Student: The target is a bacterial DUF1823 domain-containing protein: MPLWPLSRALLQQILEDRTSDRFVAERIWERLGYERPSENDGGGPWRAGPDTPESWREAFPEGPEVIATRPASVALTRSVPKPLKQLLKEQMGFKGYTIGELYPRRTRRATAVNWLLAWLAERSEPLLEEGPCPDPLDPPSNPVCGHPGDLPVS

The starting design is a 72-residue minibinder: MLEHYKRVKKYVEELLKASPDMDEHDLMDQMQHSIQENGVELKETGEEFENFVSIARAVLKQLDELIEEEEQ

Backbone model:
Amino acid sequence: MPLWPLSRALLQQILEDRTSDRFVAERIWERLGYERPSENDGGGPWRAGPDTPESWREAFPEGPEVIATRPASVALTRSVPKPLKQLLKEQMGFKGYTIGELYPRRTRRATAVNWLLAWLAERSEPLLEEGPCPDPLDPPSNPVCGHPGDLPVS
Amino acid sequence: MLEHYKRVKKYVEELLKASPDMDEHDLMDQMQHSIQENGVELKETGEEFENFVSIARAVLKQLDELIEEEEQ
Repeated sequence: MPLWPLSRALLQQILEDRTSDRFVAERIWERLGYERPSENDGGGPWRAGPDTPESWREAFPEGPEVIATRPASVALTRSVPKPLKQLLKEQMGFKGYTIGELYPRRTRRATAVNWLLAWLAERSEPLLEEGPCPDPLDPPSNPVCGHPGDLPVS
Repeated sequence: MLEHYKRVKKYVEELLKASPDMDEHDLMDQMQHSIQENGVELKETGEEFENFVSIARAVLKQLDELIEEEEQ
């Protein structure tokens, strides 16, 4: 199953909250070896596949909502080796947070982007400047709650 | 609200104490979770904070101001 290619442009769209929460989760699920259902209706569960690490398969038999749920985001954070935990700042020019940005969807998107950068680094793959991106969504009217169709945050 | 401000303040102080041994993303997640869970509304100033320690101290400063206002 082909991976959606990573690029600075794509990761920037994710950080700017111009993609759905599900889109972000899928970029992580495919890299963890989760498999898309044979008929994708936009909401069906992905299931752990033969390449999914045992610890992830055991904890999350179905692809977990890495933005919407805290246990999945914590698992992502803790899976990144210590030397790779600051790639977001090093490679994306991320300057941190303002107080108004202290809400789960913001911090968990940052975690997800850092994880994707770590995934590239572990494979000695460069971060390309450009690559395929979905049509950007408008910024959500309430960023705490997310885009239309995003799941409730927990 | 005074009780909620104090609860978050105590928790953020504990996170600061633990911060040398914890992952920054985990610390950020735990702090914002406590703020949200207790319904605390902080004022956006536009200042960017590069790390957990700096933003946590800014959060504590606002909590101290809110606590002081409530105790007047």

What does the site look like?

Tutor: The target offers basic residues, R70, R78, K85, K89 and R108, beside a largely hydrophobic stretch from Y97 to P104. The binder meets them with helices 2 and 3 and nearby loops. Every residue we mention from 70 upward is the target's. The structures, and whether each mutation helps or hurts binding, are computed predictions without experimental confirmation.

Student: Call the best design so far the template. What happens when the starting one takes F49Y and I55F?

Tutor: Computed binding goes down sharply. Loop residue 49 keeps its backbone hydrogen bond with target Y97, and position 55 in helix 3 still rests against Y97, I99 and L102. A ring may fit there less well than isoleucine, but the contacts don't explain so large a drop.

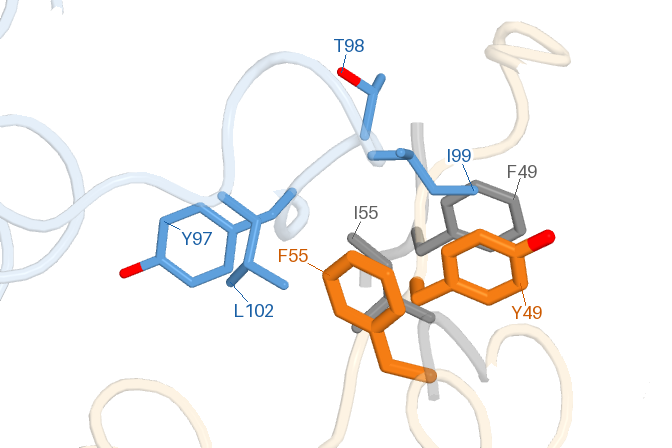
I55F and F49Y near target Y97, I99 and L102, with old side chains gray, new ones orange and target residues blue. Throughout, dashed lines are the polar contacts of just the one model drawn; the description keeps to bonds found in a majority of the models.

Student: What about E44D with Q62F?

Tutor: The pair is predicted to be deleterious. Loop residue E44 hydrogen-bonds to target T98 and the G100 backbone; the shorter aspartate keeps the G100 bond but loses T98. F62 in helix 3 makes fuller contact with I99, without a net benefit for the candidate.

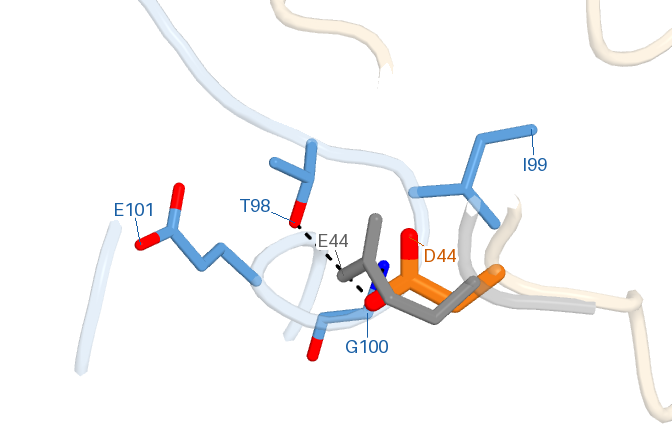
E44D beside target T98, I99 and G100.

Student: And E44D with I55R?

Tutor: This candidate is far less likely to bind, by the model. No reliable bound arrangement emerges, so its contacts are unknown. Plausibly, arginine brings a charge into the hydrophobic spot that I55 fills against target Y97, I99 and L102.

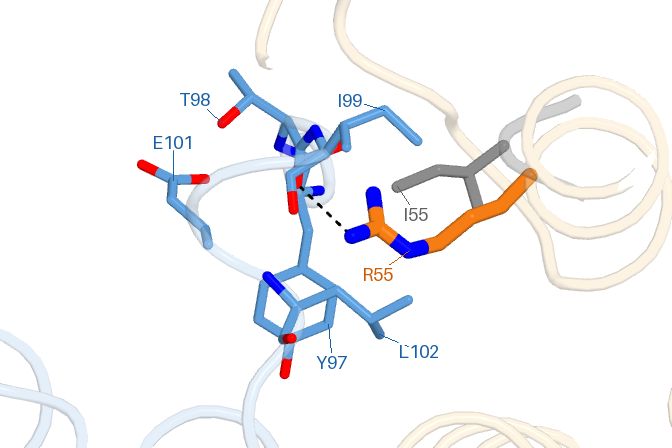
I55R with target Y97, I99 and L102.

Student: How does E44T fare alone?

Tutor: It is expected to reduce affinity. Threonine still touches target G100 but loses glutamate's hydrogen bonds to T98 and the G100 backbone, probably for lack of reach.

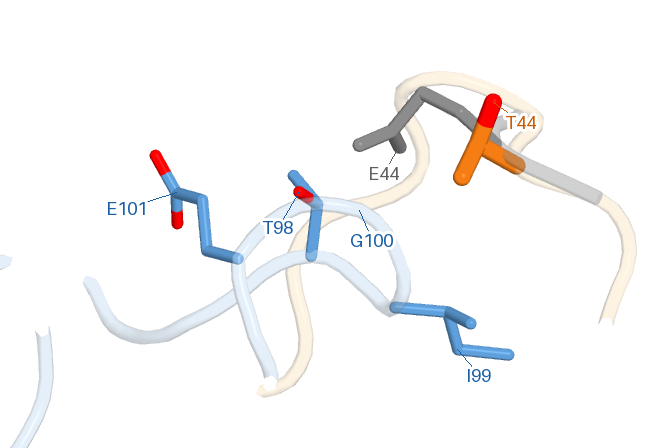
E44T next to target T98 and G100.

Student: Suppose that loop takes E44Y and E48Y.

Tutor: Together they are predicted to destabilize the complex. Y48 lies along target K95 through T98, which E48 only grazes, while Y44 trades hydrogen bonds for simple packing. Added surface apparently doesn't replace those bonds.

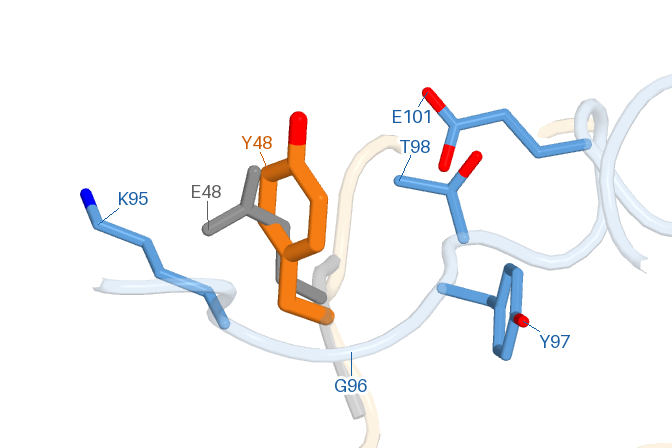
E48Y alongside target K95, G96, Y97 and T98.

Student: What do M28I and E47Y do?

Tutor: They are predicted to be neutral, so the template stays. In helix 2, isoleucine sits against target Y97 and T107 as methionine does, suggesting either hydrophobic side chain serves. Loop position 47 remains at the fringe of the interface.

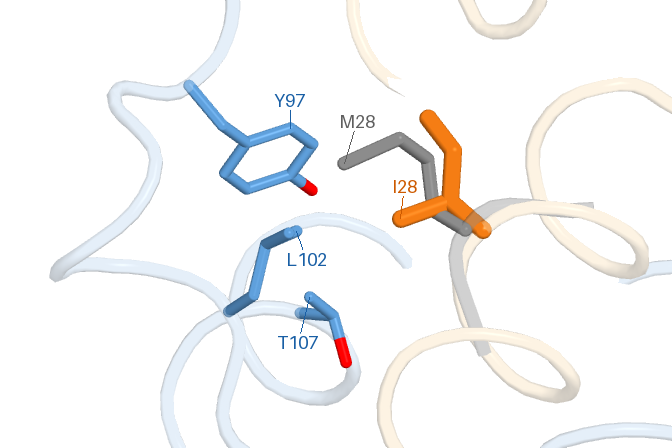
M28I near target Y97, L102 and T107.

Student: And E24R with E48D?

Tutor: Computed binding goes down. E24 in helix 2 has a salt bridge with target K89 and a hydrogen bond to Q86, and arginine loses both. D48 touches K95 but sits near the like-charged E101. Either charge mismatch could contribute.

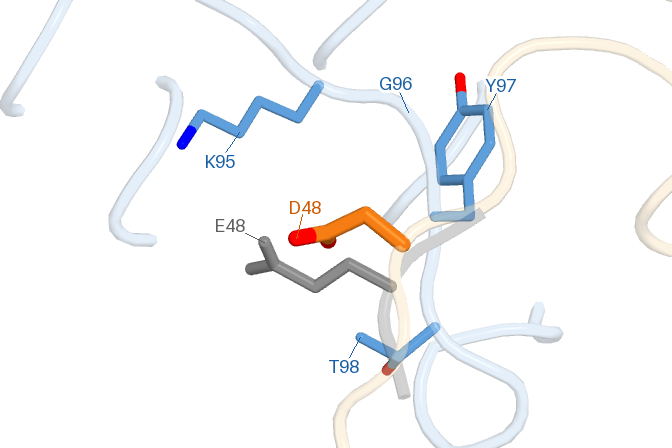
E48D beside target K95, Y97 and T98.

Student: What about D29N with E44D?

Tutor: By the model, that candidate is less likely to bind. D29 in helix 2 forms salt bridges with target R70 and R108, which neutral asparagine hardly engages. D44 retains the contacts of E44 here, so the lost charge at 29 is the likelier cause.

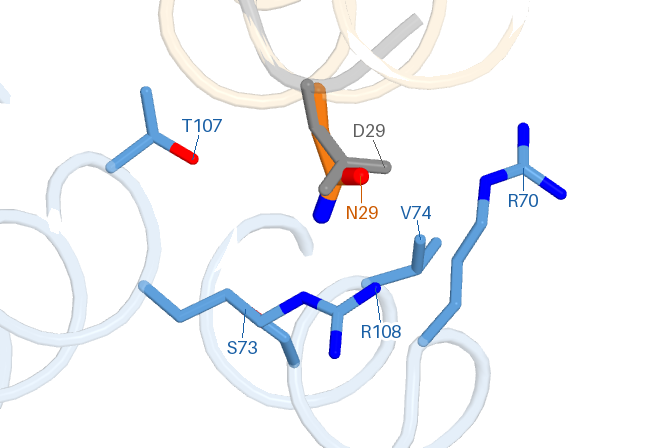
D29N with target R70, S73 and R108.

Student: How do D26E and Q36V turn out?

Tutor: They are expected to enhance affinity greatly, and both enter the template. E26 keeps the salt bridge with target R78, and its longer chain also reaches V74. Farther along helix 2, V36 exchanges glutamine's contact with P104 for Y103 and V144, suitable partners for a nonpolar side chain. Binder D23 and H25 gain hydrogen bonds to T77 and T111, though D29 loses its bridge to R70. Better packing may explain the gain, but neither mutation is tested alone.

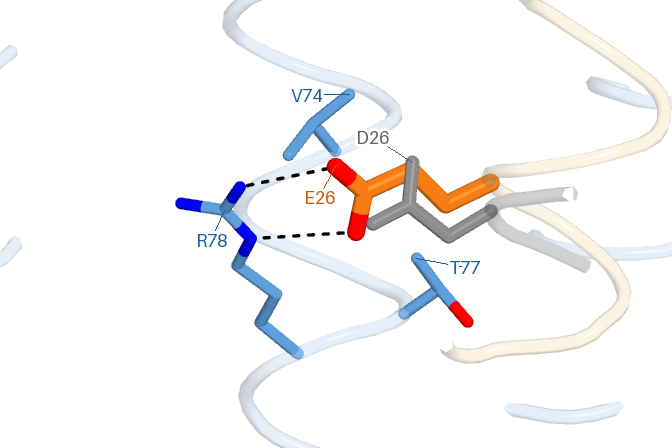
D26E beside target V74, T77 and R78.

Student: On that template, what do M31R and F49W give?

Tutor: They are predicted to be strongly deleterious, and the model finds no dependable pose. M31 in helix 2 lies against target L102, an unlikely home for a charge. Tryptophan might also crowd the loop that pairs with Y97.

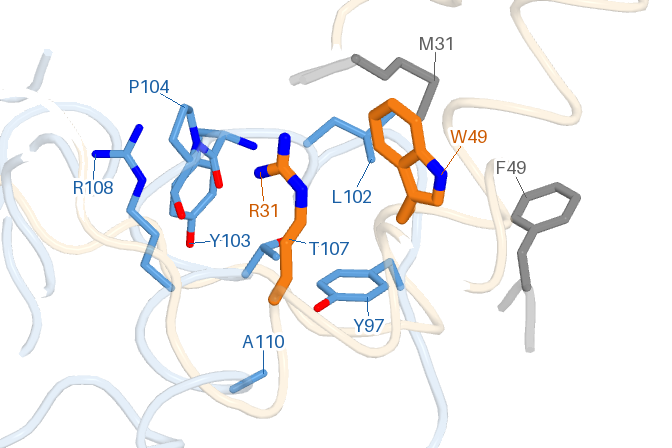
F49W and M31R laid onto the template's pose, near target Y97, L102 and T107.

Student: And D29L with E44L?

Tutor: Computed binding falls steeply. The binder shifts, and L29 has no lasting contact where aspartate pairs with target R108. L44 finds I99 and the Y97 backbone but gives up the bonds to T98 and G100, and binder E26 loses R78. These acidic side chains may help hold the binder in register.

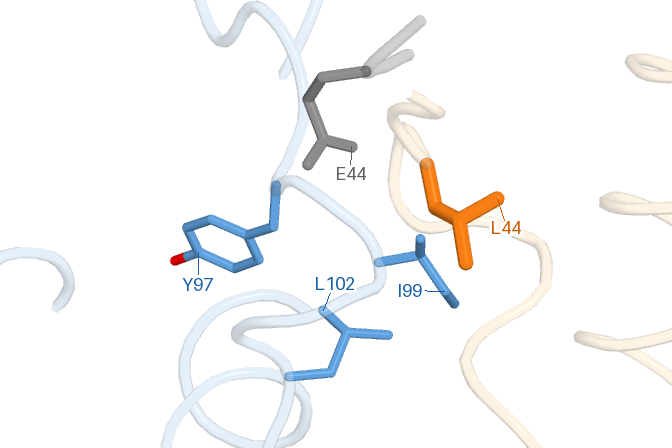
E44L near target Y97, I99 and L102, with the old binder laid onto the new pose.

Student: What does E26Y do by itself?

Tutor: It is predicted to destabilize the complex severely. Tyrosine touches target V74 and T77 but cannot form the salt bridge with R78, and binder D23 loses its bridge to K85 too. Position 26 seems to need a negative charge, for which packing is no substitute.

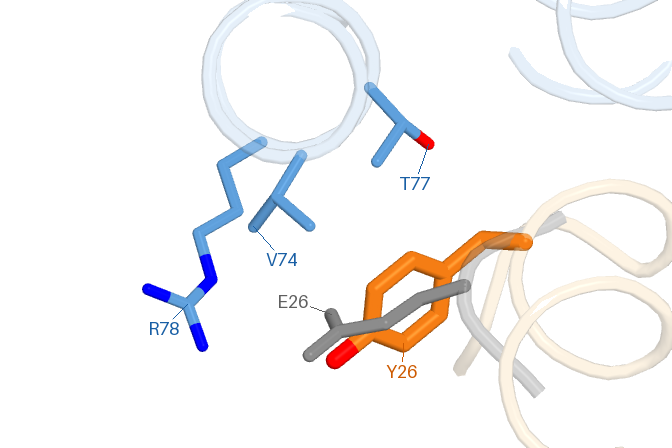
E26Y with target V74, T77 and R78.

Student: How about Q30E with E44D?

Tutor: This candidate is more likely to bind, by the model, and becomes the template with both mutations. Q30 in helix 2 only brushes target R70, whereas glutamate forms a salt bridge with it. D44 keeps the G100 bond, drops the T98 bond and touches I99. Since E44D also appears in candidates that fare worse, the new bridge is the more plausible source, though nothing isolates it.

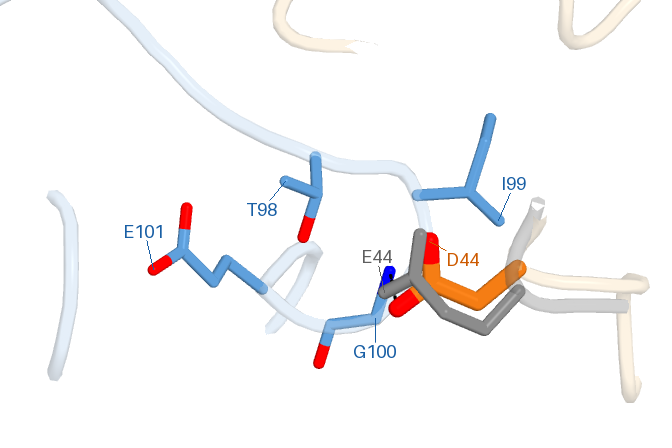
E44D among target T98, I99, G100 and E101.

Student: What follows from D23S and H33Y?

Tutor: They are expected to reduce affinity substantially. In the loop before helix 2, serine loses aspartate's salt bridge with target K85 and hydrogen bond to T77. Y33 still touches R70 but lacks histidine's hydrogen bond to it. Either loss of polar contact could matter.

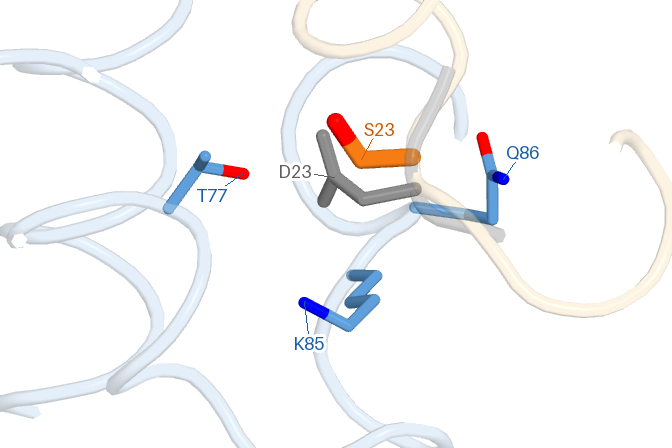
D23S near target T77, K85 and Q86, with the old binder laid onto the new pose.

Student: And Q32A?

Tutor: Computed binding goes up, and A32 joins the template. In helix 2, glutamine hydrogen-bonds to target T107 and the E101 backbone; alanine gives those up, along with P104, and stays against L102 and Y103. Elsewhere, binder E24 and H25 gain hydrogen bonds to Q86 and the K85 backbone, while H25 loses T111. The local contacts don't explain the gain, but a small, helix-favoring residue may let the helix settle better.

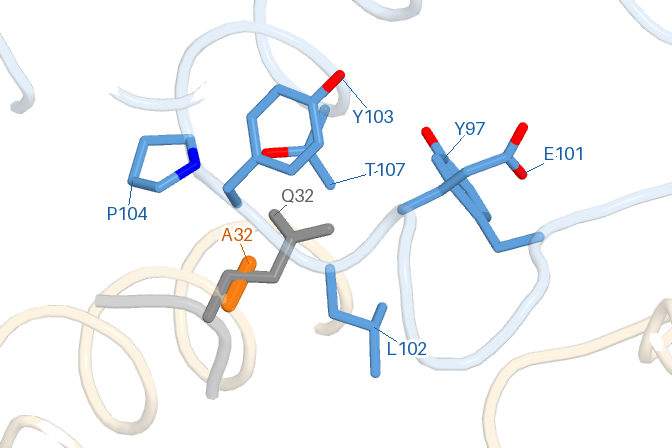
Q32A beside target E101, L102, Y103 and T107.

Student: What about D23P with F49Y?

Tutor: Computed binding is essentially unchanged, and the template is kept. Proline loses aspartate's polar bonds yet stays against target T77 and K85; perhaps its rigidity compensates. Y49 preserves the Y97 backbone bond and the I99 contact, which hints that I55F drives the earlier drop with F49Y.

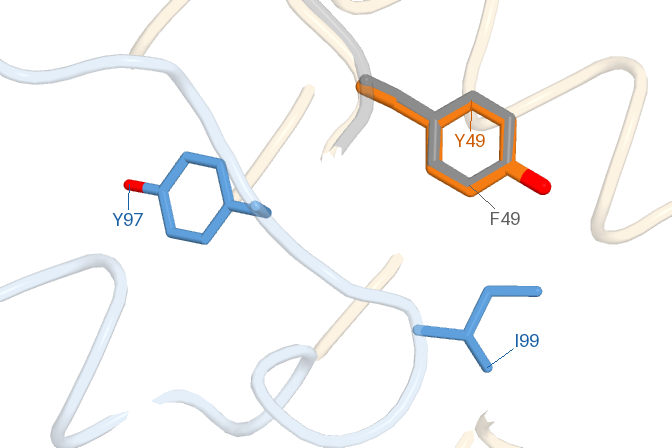
F49Y next to target Y97 and I99.

Student: Which design is best overall?

Tutor: The one carrying D26E, Q30E, Q32A, V at position 36 from Q36V, and E44D, which by the model is far more likely to bind than the start: MLEHYKRVKKYVEELLKASPDMDEHELMDEMAHSIVENGVELKDTGEEFENFVSIARAVLKQLDELIEEEEQ

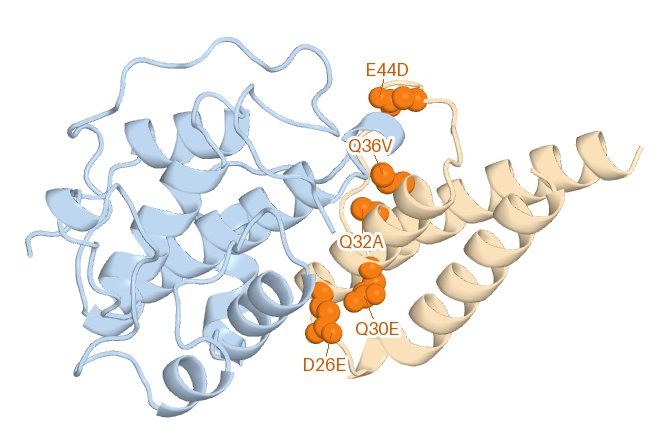
The whole final complex, with the target pale blue, the binder pale orange and side chains that differ from the start as orange spheres.

Student: So what does this target want from a binder?

Tutor: The predictions favor acidic side chains along helix 2 facing the target's basic ones: E24 with K89, E26 with R78, D29 with R108 and E30 with R70. The evidence is most direct at 26. Binder D23 pairs with K85, although a candidate with proline there holds level.

They also favor modest hydrophobic side chains against the target's Y97 to P104 stretch: methionine or isoleucine at 28, M31, a small A32, V36 and I55. In the binder's loop, position 44 does best as an acid bonding to the G100 backbone, while 49 pairs with Y97 through its own backbone and appears to accept phenylalanine or tyrosine.

They argue against removing or reversing the helix 2 charges, and against threonine, tyrosine or leucine at 44. Arginine at 31 or 55 and larger rings, W49 or F55, also look unfavorable, though those warnings rest on paired mutations.